# Recognition of a YgjP-like metallopeptidase domain by a helical minibinder

The surface this binder covers is largely helical, with aromatic and aliphatic side chains flanked by positively charged arginine and lysine. It belongs to a YgjP-like metallopeptidase domain-containing protein from the Parcubacteria group. All structures and binding effects described here are computed; none is measured.

Target sequence: MNMKRRKRFCNSYKELAINFADNRIKYFNSFYNFKINRIAIKNTSTRWGSCSSKKNLNFNYKIIFLKPKLADYLIVHELCHLGELNHSKRFWALVKQTIPDYGIINKELRRIPVKNV

Starting binder, 92 residues: NDDDDEEQPPENRMSEATFDAIHKKLLTVKAILQDALIAKGTKPANEFWDIAVKALKALEKNNKRKFKRLLKQLKAAGPPALNKEIAEMEAL

Backbone model:
């Protein structure tokens, strides 16, 4: 891998990612009306996203390389943690409100580790 | 991809200026496909998405030959909305 080229484009990719995440969160949160403290883009080798107890949503910049259906699922997944931190039945009921086929999408995403993107 | 980690020989590289110009246009192609997939989610757009992402990785690895092969695939089968950007990339 050419580390100089990846690093040079990382900032432009992060700009695309935050624009995508902002746009999709505005769309999906119109159905949930959760309070969001901050949305941030990260560059980690292991995680697609996270939600903190302080209502901070984090997404890997690599979401821009996923098919939009998979990226939307990741957006909704972290957004729904604002309503339910655990992966309980209640959490999945929240996800299902906007992503009824989340089971199929989640199965597909498991085959795509962040490091492989 | 077997050539992912290997530095390309000089004849299979682009100049930095040509690379930068093509990279911007390929990101535009990706944005067009992204919008189409969000709006419709059609099967053909999924296949073109995969090709566009592979082309972007070939550019990052300075693999001109692989990039041009993938661009031909987009041209041959891609939606007309991509035609302007593809033609401009071919001219570079």
């Amino acid at each position: 891998m050419n580390m100089k080229r990846r690093k040079r484009f990382c900032n432009s990719y992060k700009e695309l990612a935050i624009n995508f995440a902002d746009n999709r969160i505005k769309y999906f949160n119109s159905f949930y009306n959760f309070k969001i403290n901050r949305i941030a883009i990260k560059n980690t080798s292991t995680r697609w996203g996270s939600c903190s107890s302080k209502k901070n949503l984090n997404f890997n910049y690599k979401i821009i390389f996923l098919k939009p259906k998979l990226a939307d699922y990741l957006i909704v997944h972290e957004l729904c943690h604002l309503g339910e931190l655990n992966h309980s039945k209640r959490f999945w009921a929240l996800v299902k409100q906007t992503i009824p086929d989340y089971g199929i999408i989640n199965k597909e995403l498991r085959r795509i580790p962040v490091k492989n993107v | 991809n077997d050539d992912d980690d290997e530095e390309q020989p000089p004849e299979n590289r682009m100049s930095e200026a040509t690379f930068d110009a093509i990279h911007k246009k390929l990101l535009t192609v990706k944005a067009i496909l992204q919008d189409a997939l969000i709006a419709k989610g059609t099967k053909p757009a999924n296949e073109f998405w995969d090709i566009a992402v592979k082309a972007l990785k070939a550019l990052e690895k300075n693999n001109k030959r692989k990039f041009k092969r993938l661009l031909k695939q987009l041209k041959a089968a891609g939606p007309p909305a991509l035609n302007k950007e593809i033609a401009e990339m071919e001219a570079l």

The binder's first helix runs from target R5 and R8, past F9, Y13 and L16, to F20 and R24. Its second helix covers target F65 through P68 and reaches back to Y13. Each step changes the binder and is compared with the working design, the best so far.

## 1. F19->L

The F19->L variant is a keeper, predicted to bind far better, and becomes the working design. In the first helix, phenylalanine lies against target R5 and F9, whereas leucine touches only R5. Binder E60 gives up its salt bridge to target R6 but gains contact with F9 and a backbone hydrogen bond to R5. The smaller side chain may let this end of the interface settle more closely.

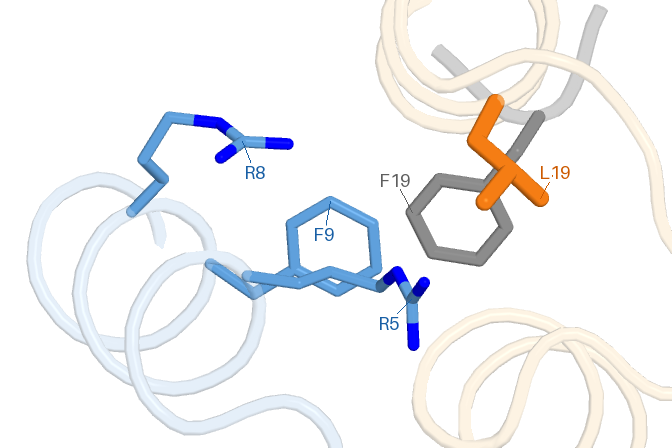
F19->L beside target R5, R8 and F9, with the old side chain gray, the new one orange and target residues blue. The close-ups each come from a single predicted structure, whose polar contacts are dashed; some don't hold up in repeat predictions, and the text doesn't count them.

## 2. N62->F

With N62->F, predicted binding is greatly weakened relative to the working design, so asparagine stays. This loop residue only grazes target R5, and phenylalanine finds no lasting partner. The backbone hydrogen bond from binder E60 to target R5 disappears, suggesting that the ring disturbs the neighboring helix end.

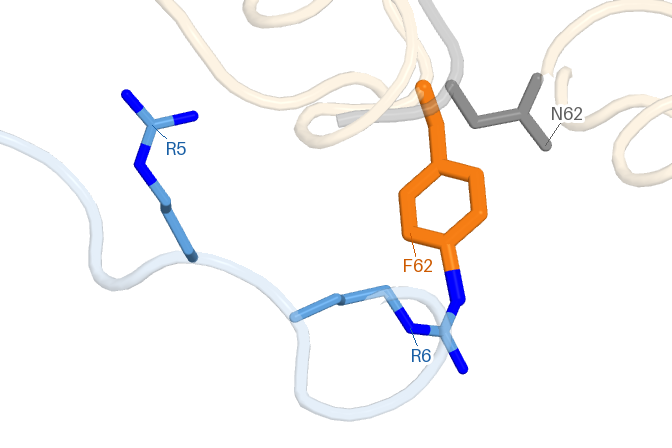
N62->F with target R5 and R6.

## 3. L56->Y

In this binder, L56->Y is expected to reduce binding sharply and is set aside. Leucine in the second helix rests against target F65. The variant cannot be placed reliably on the target, so crowding by the longer, more polar tyrosine is only a plausible explanation.

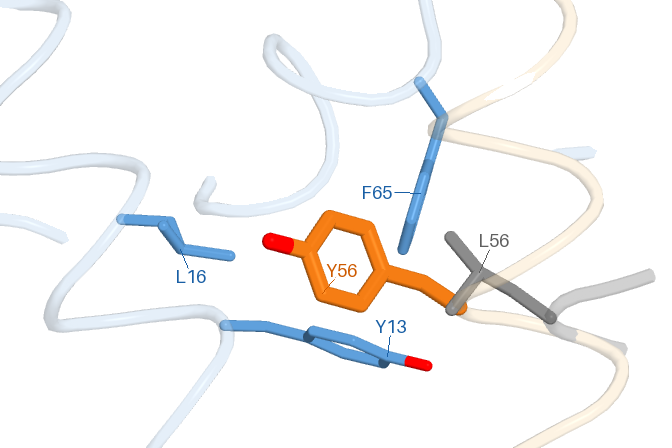
L56->Y with target Y13, L16 and F65.

## 4. K30->I

The K30->I variant brings no clear predicted gain or loss and is not adopted. Lysine in the first helix touches target I64 and hydrogen-bonds to its backbone, while isoleucine meets target L16 instead. The new nonpolar contact may roughly repay the lost bond.

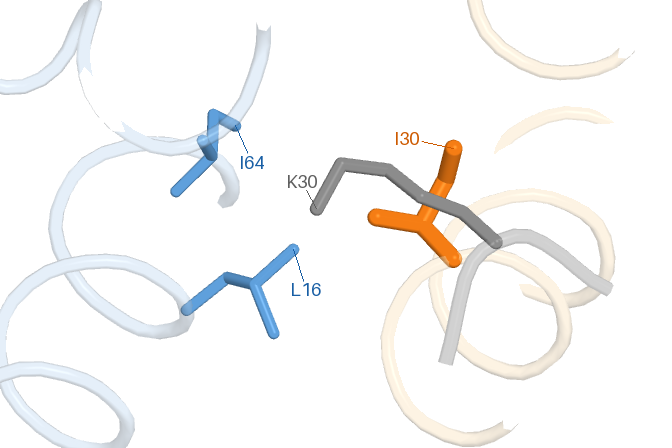
K30->I with target L16 and I64.

## 5. Q34->V

Modelled binding for Q34->V falls far below that of the working design, and glutamine stays. From the first helix it spans target F20 and P68, but the shorter valine reaches only F20. Binder W49 also loses its hold on target F65, and binder D50 its salt bridge to target K67. Reach at this position may help seat both helices.

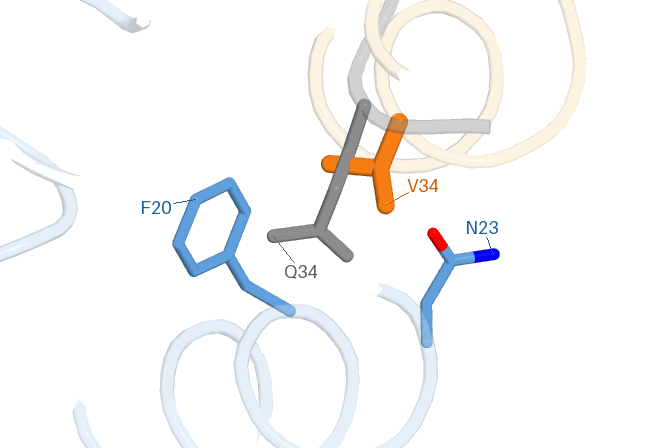
Q34->V with target F20 and N23, the old binder laid onto the new pose.

## 6. N46->M/E60->Q

Here N46->M/E60->Q greatly reduces predicted binding, and both second-helix changes are discarded. Position 46 shifts its contact from target K67 to P68. Glutamine at 60 keeps the glutamate's contacts with target R5, F9 and Y13 but lacks its charge. Losing either a polar group or a negative charge beside basic residues could be costly, and the pair does not separate the two.

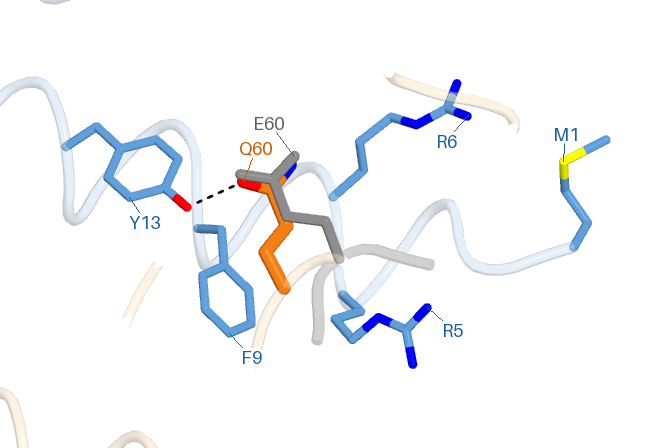
E60->Q with target R5, R6, F9 and Y13.

## 7. D5->I/W49->L

The D5->I/W49->L variant is dropped, being predicted to bind far worse. Binder loop position 5 loses a backbone hydrogen bond with target M1. In the second helix, tryptophan covers target F65 through P68 and hydrogen-bonds to the F65 backbone, whereas leucine retains only P68. The salt bridge from binder D50 to target K67 also goes. Lost coverage is a likely cause, although the loop change may contribute.

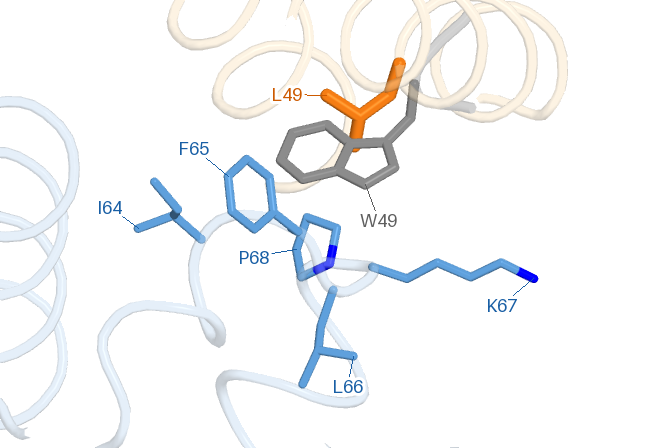
W49->L with target I64 through P68.

## 8. D20->Q/W49->V

For D20->Q/W49->V, computed binding is much weaker than in the working design, which stands. The first change removes the charge that pairs the first helix with target R8, and the second removes the broad ring over target F65 through P68. No dependable pose emerges, and either loss could be responsible.

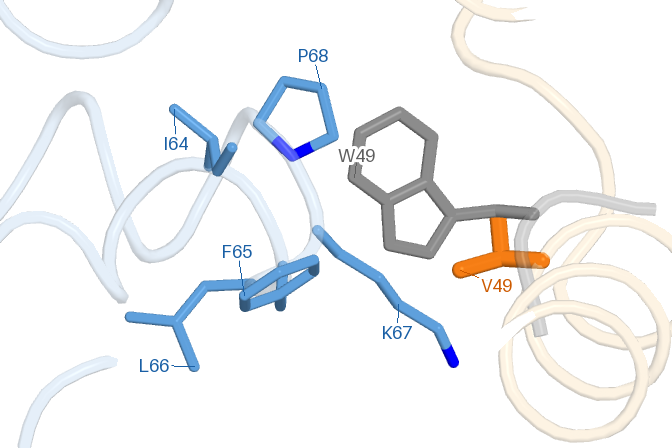
W49->V with target I64 through P68, the variant laid onto the earlier design's pose.

## 9. K57->S

In this binder, K57->S lowers expected binding and is rejected. The second-helix lysine only brushes target F65 and V117, and serine makes no persistent contact. Binder E60 regains its salt bridge to target R6, but binder W49 loses target F65 and binder Q34 loses target P68. The cost therefore appears indirect.

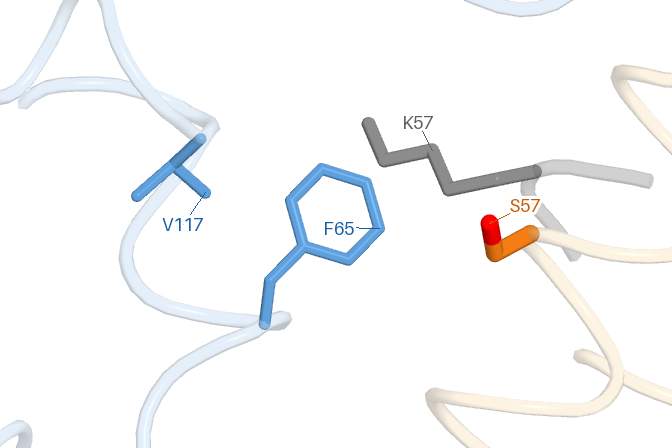
K57->S with target F65 and V117.

## 10. L27->E

The L27->E variant is one to drop, with far poorer predicted binding. Leucine in the first helix nestles against target Y13 and L16. The variant has no trustworthy pose, but burying a carboxylate there would probably cost hydration without supplying a charged partner.

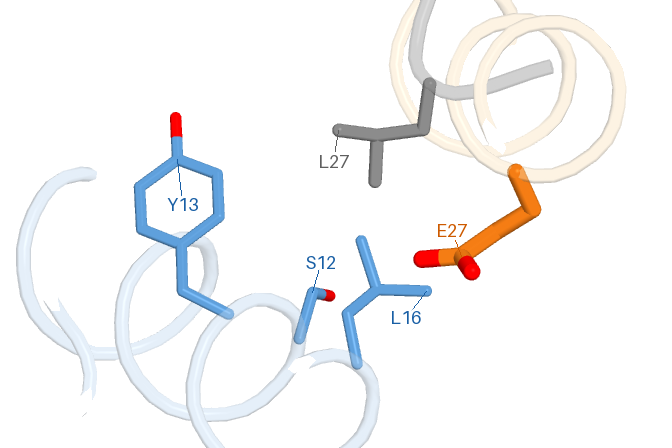
L27->E with target S12, Y13 and L16, the variant laid onto the earlier design's pose.

## 11. V53->I

With V53->I, predicted binding is essentially unchanged from the working design, and valine remains. Both side chains contact target F65 from the second helix. The extra carbon seems to fit without adding anything useful.

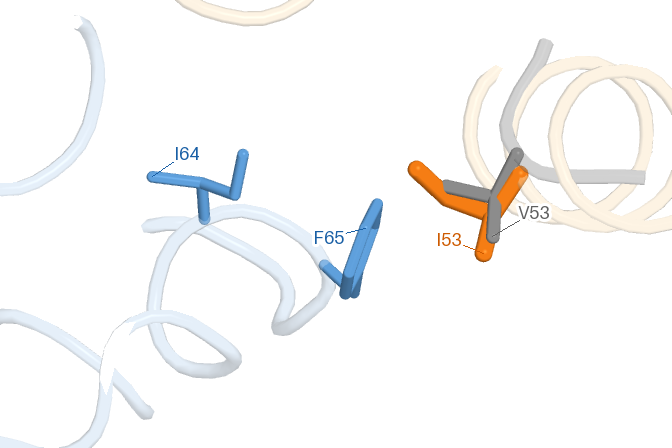
V53->I with target I64 and F65.

## 12. E16->D

Here E16->D hardly alters modelled binding and is not carried forward. Glutamate in the first helix pairs with target R5 and R8, while the shorter aspartate pairs only with R5. Binder E60 also loses its backbone hydrogen bond to that arginine. Keeping the charge may suffice, since binder D20 still engages target R8.

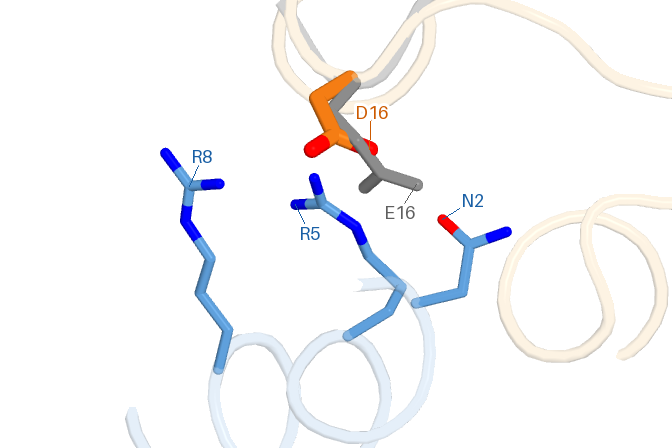
E16->D with target N2, R5 and R8.

## 13. F48->A

The F48->A variant is predicted to bind better and is kept as the working design. Neither residue at this second-helix position makes sustained contact with the target, but nearby binder N46 gains a hydrogen bond to target K67. Removing bulk may let the helix adjust, though the contacts do not establish this.

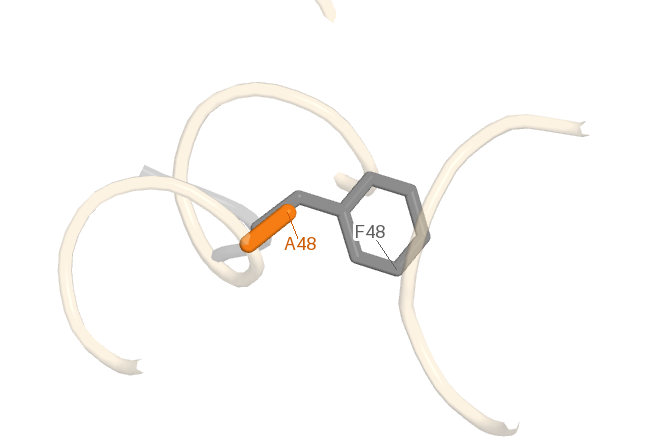
F48->A, with no target residue close enough to be drawn.

## 14. K57->R

For K57->R, computed binding is about level with the working design, so lysine stays. It skims target N116 and V117, whereas arginine leans on target F65. Taken with the serine result, this suggests that a long, positive side chain suits the position.

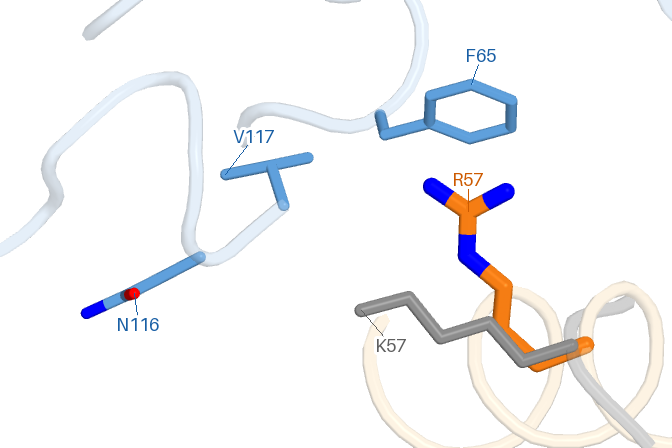
K57->R with target F65, N116 and V117.

## 15. K30->V/W49->F

In this binder, K30->V/W49->F boosts predicted binding, and both changes enter the working design. Valine trades target I64 for L16, as isoleucine does in step 4. Phenylalanine gives up the tryptophan's hydrogen bond and its contact with target P68, yet still covers F65, L66 and K67, which leucine does not. Binder L56 also gains contact with target Y13. An aromatic face at 49 may matter more than the hydrogen bond, but neither change can be credited alone.

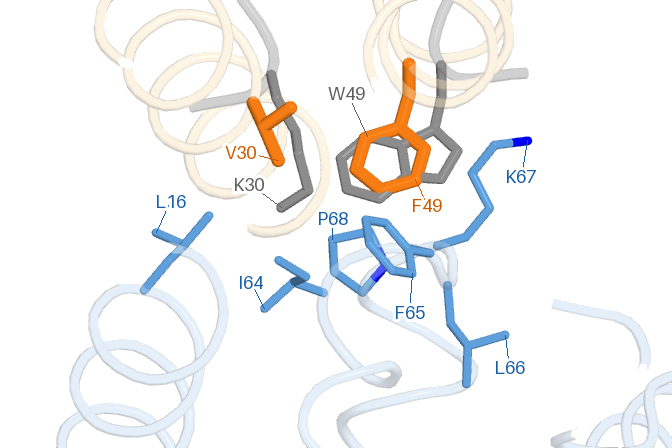
K30->V/W49->F with target L16 and I64 through P68.

## 16. L59->I

The L59->I variant shows neither gain nor loss of note in predicted binding, and leucine is retained. Both isomers touch target F9 from the second helix, so this contact seems indifferent to where the side chain branches.

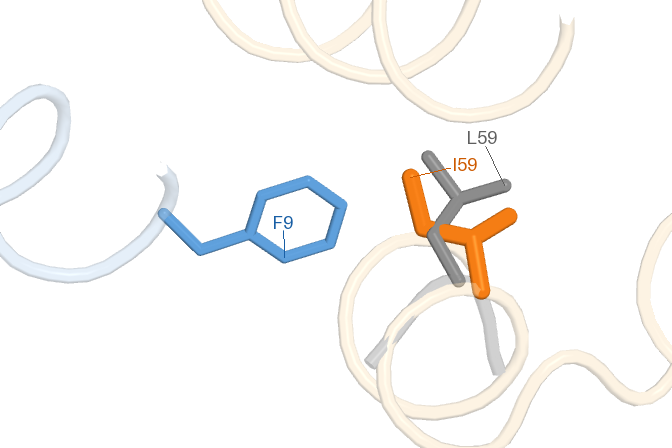
L59->I with target F9.

## 17. H23->F/L59->I

With H23->F/L59->I, expected binding stays close to that of the working design, and neither change is adopted. Histidine in the first helix lies against target F9 and Y13 and hydrogen-bonds to Y13. Phenylalanine keeps both neighbors and adds target S12 but loses the bond, while binder L56 parts from target F65. Isoleucine at 59 still meets target F9 and is neutral alone, so the gains and losses from position 23 apparently balance.

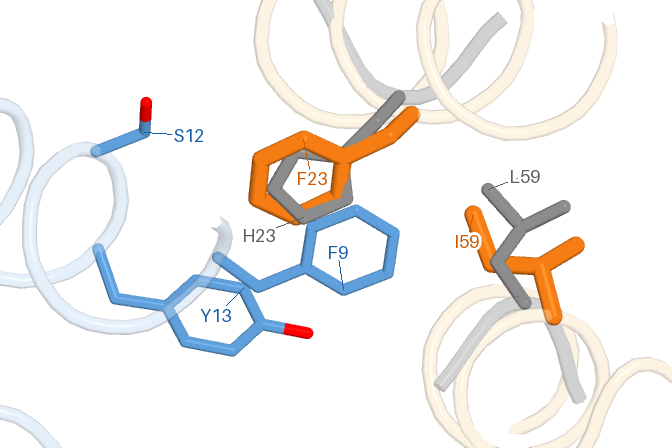
H23->F/L59->I with target F9, S12 and Y13.

## What the target wants from a binder

The best design is that of step 15, which carries F19->L/K30->V/F48->A/W49->F. It has a confidently modelled interface and is predicted to bind far better than the start.

Final binder: NDDDDEEQPPENRMSEATLDAIHKKLLTVVAILQDALIAKGTKPANEAFDIAVKALKALEKNNKRKFKRLLKQLKAAGPPALNKEIAEMEAL

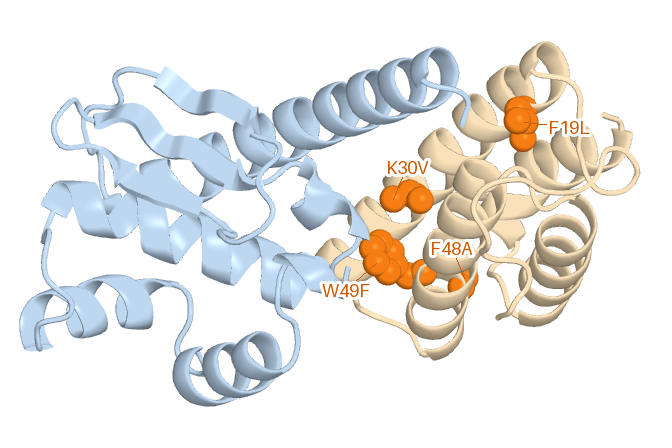
The whole final complex, with the target pale blue, the binder pale orange and side chains that differ from the start as orange spheres.

The predictions favor a closely fitted nonpolar center. Binder leucines 27 and 56 meet target Y13, valine 30 meets target L16, and binder positions 53 and 56 join an aromatic ring at 49 around target F65. Similar aliphatic residues are tolerated at 53 and 59, and either histidine or phenylalanine serves at 23. Less bulk is preferred at two binder positions, with leucine over phenylalanine at 19 and alanine over phenylalanine at 48.

Around that center, the predictions favor polar partners for the basic rim: acids at binder 16 and 20 for target R5 and R8, and binder N46 and D50 for target K67. They also support keeping binder E60 near target R5 and Y13, a glutamine at 34 to span target F20 and P68, and a long basic residue at 57.

The changes to avoid in the binder are glutamate at 27, valine at 34, tyrosine at 56, serine at 57 and phenylalanine at 62. Aliphatic residues at 49, methionine at 46, isoleucine at 5 and loss of charge at 20 or 60 also look unfavorable, though those predictions come only from paired changes.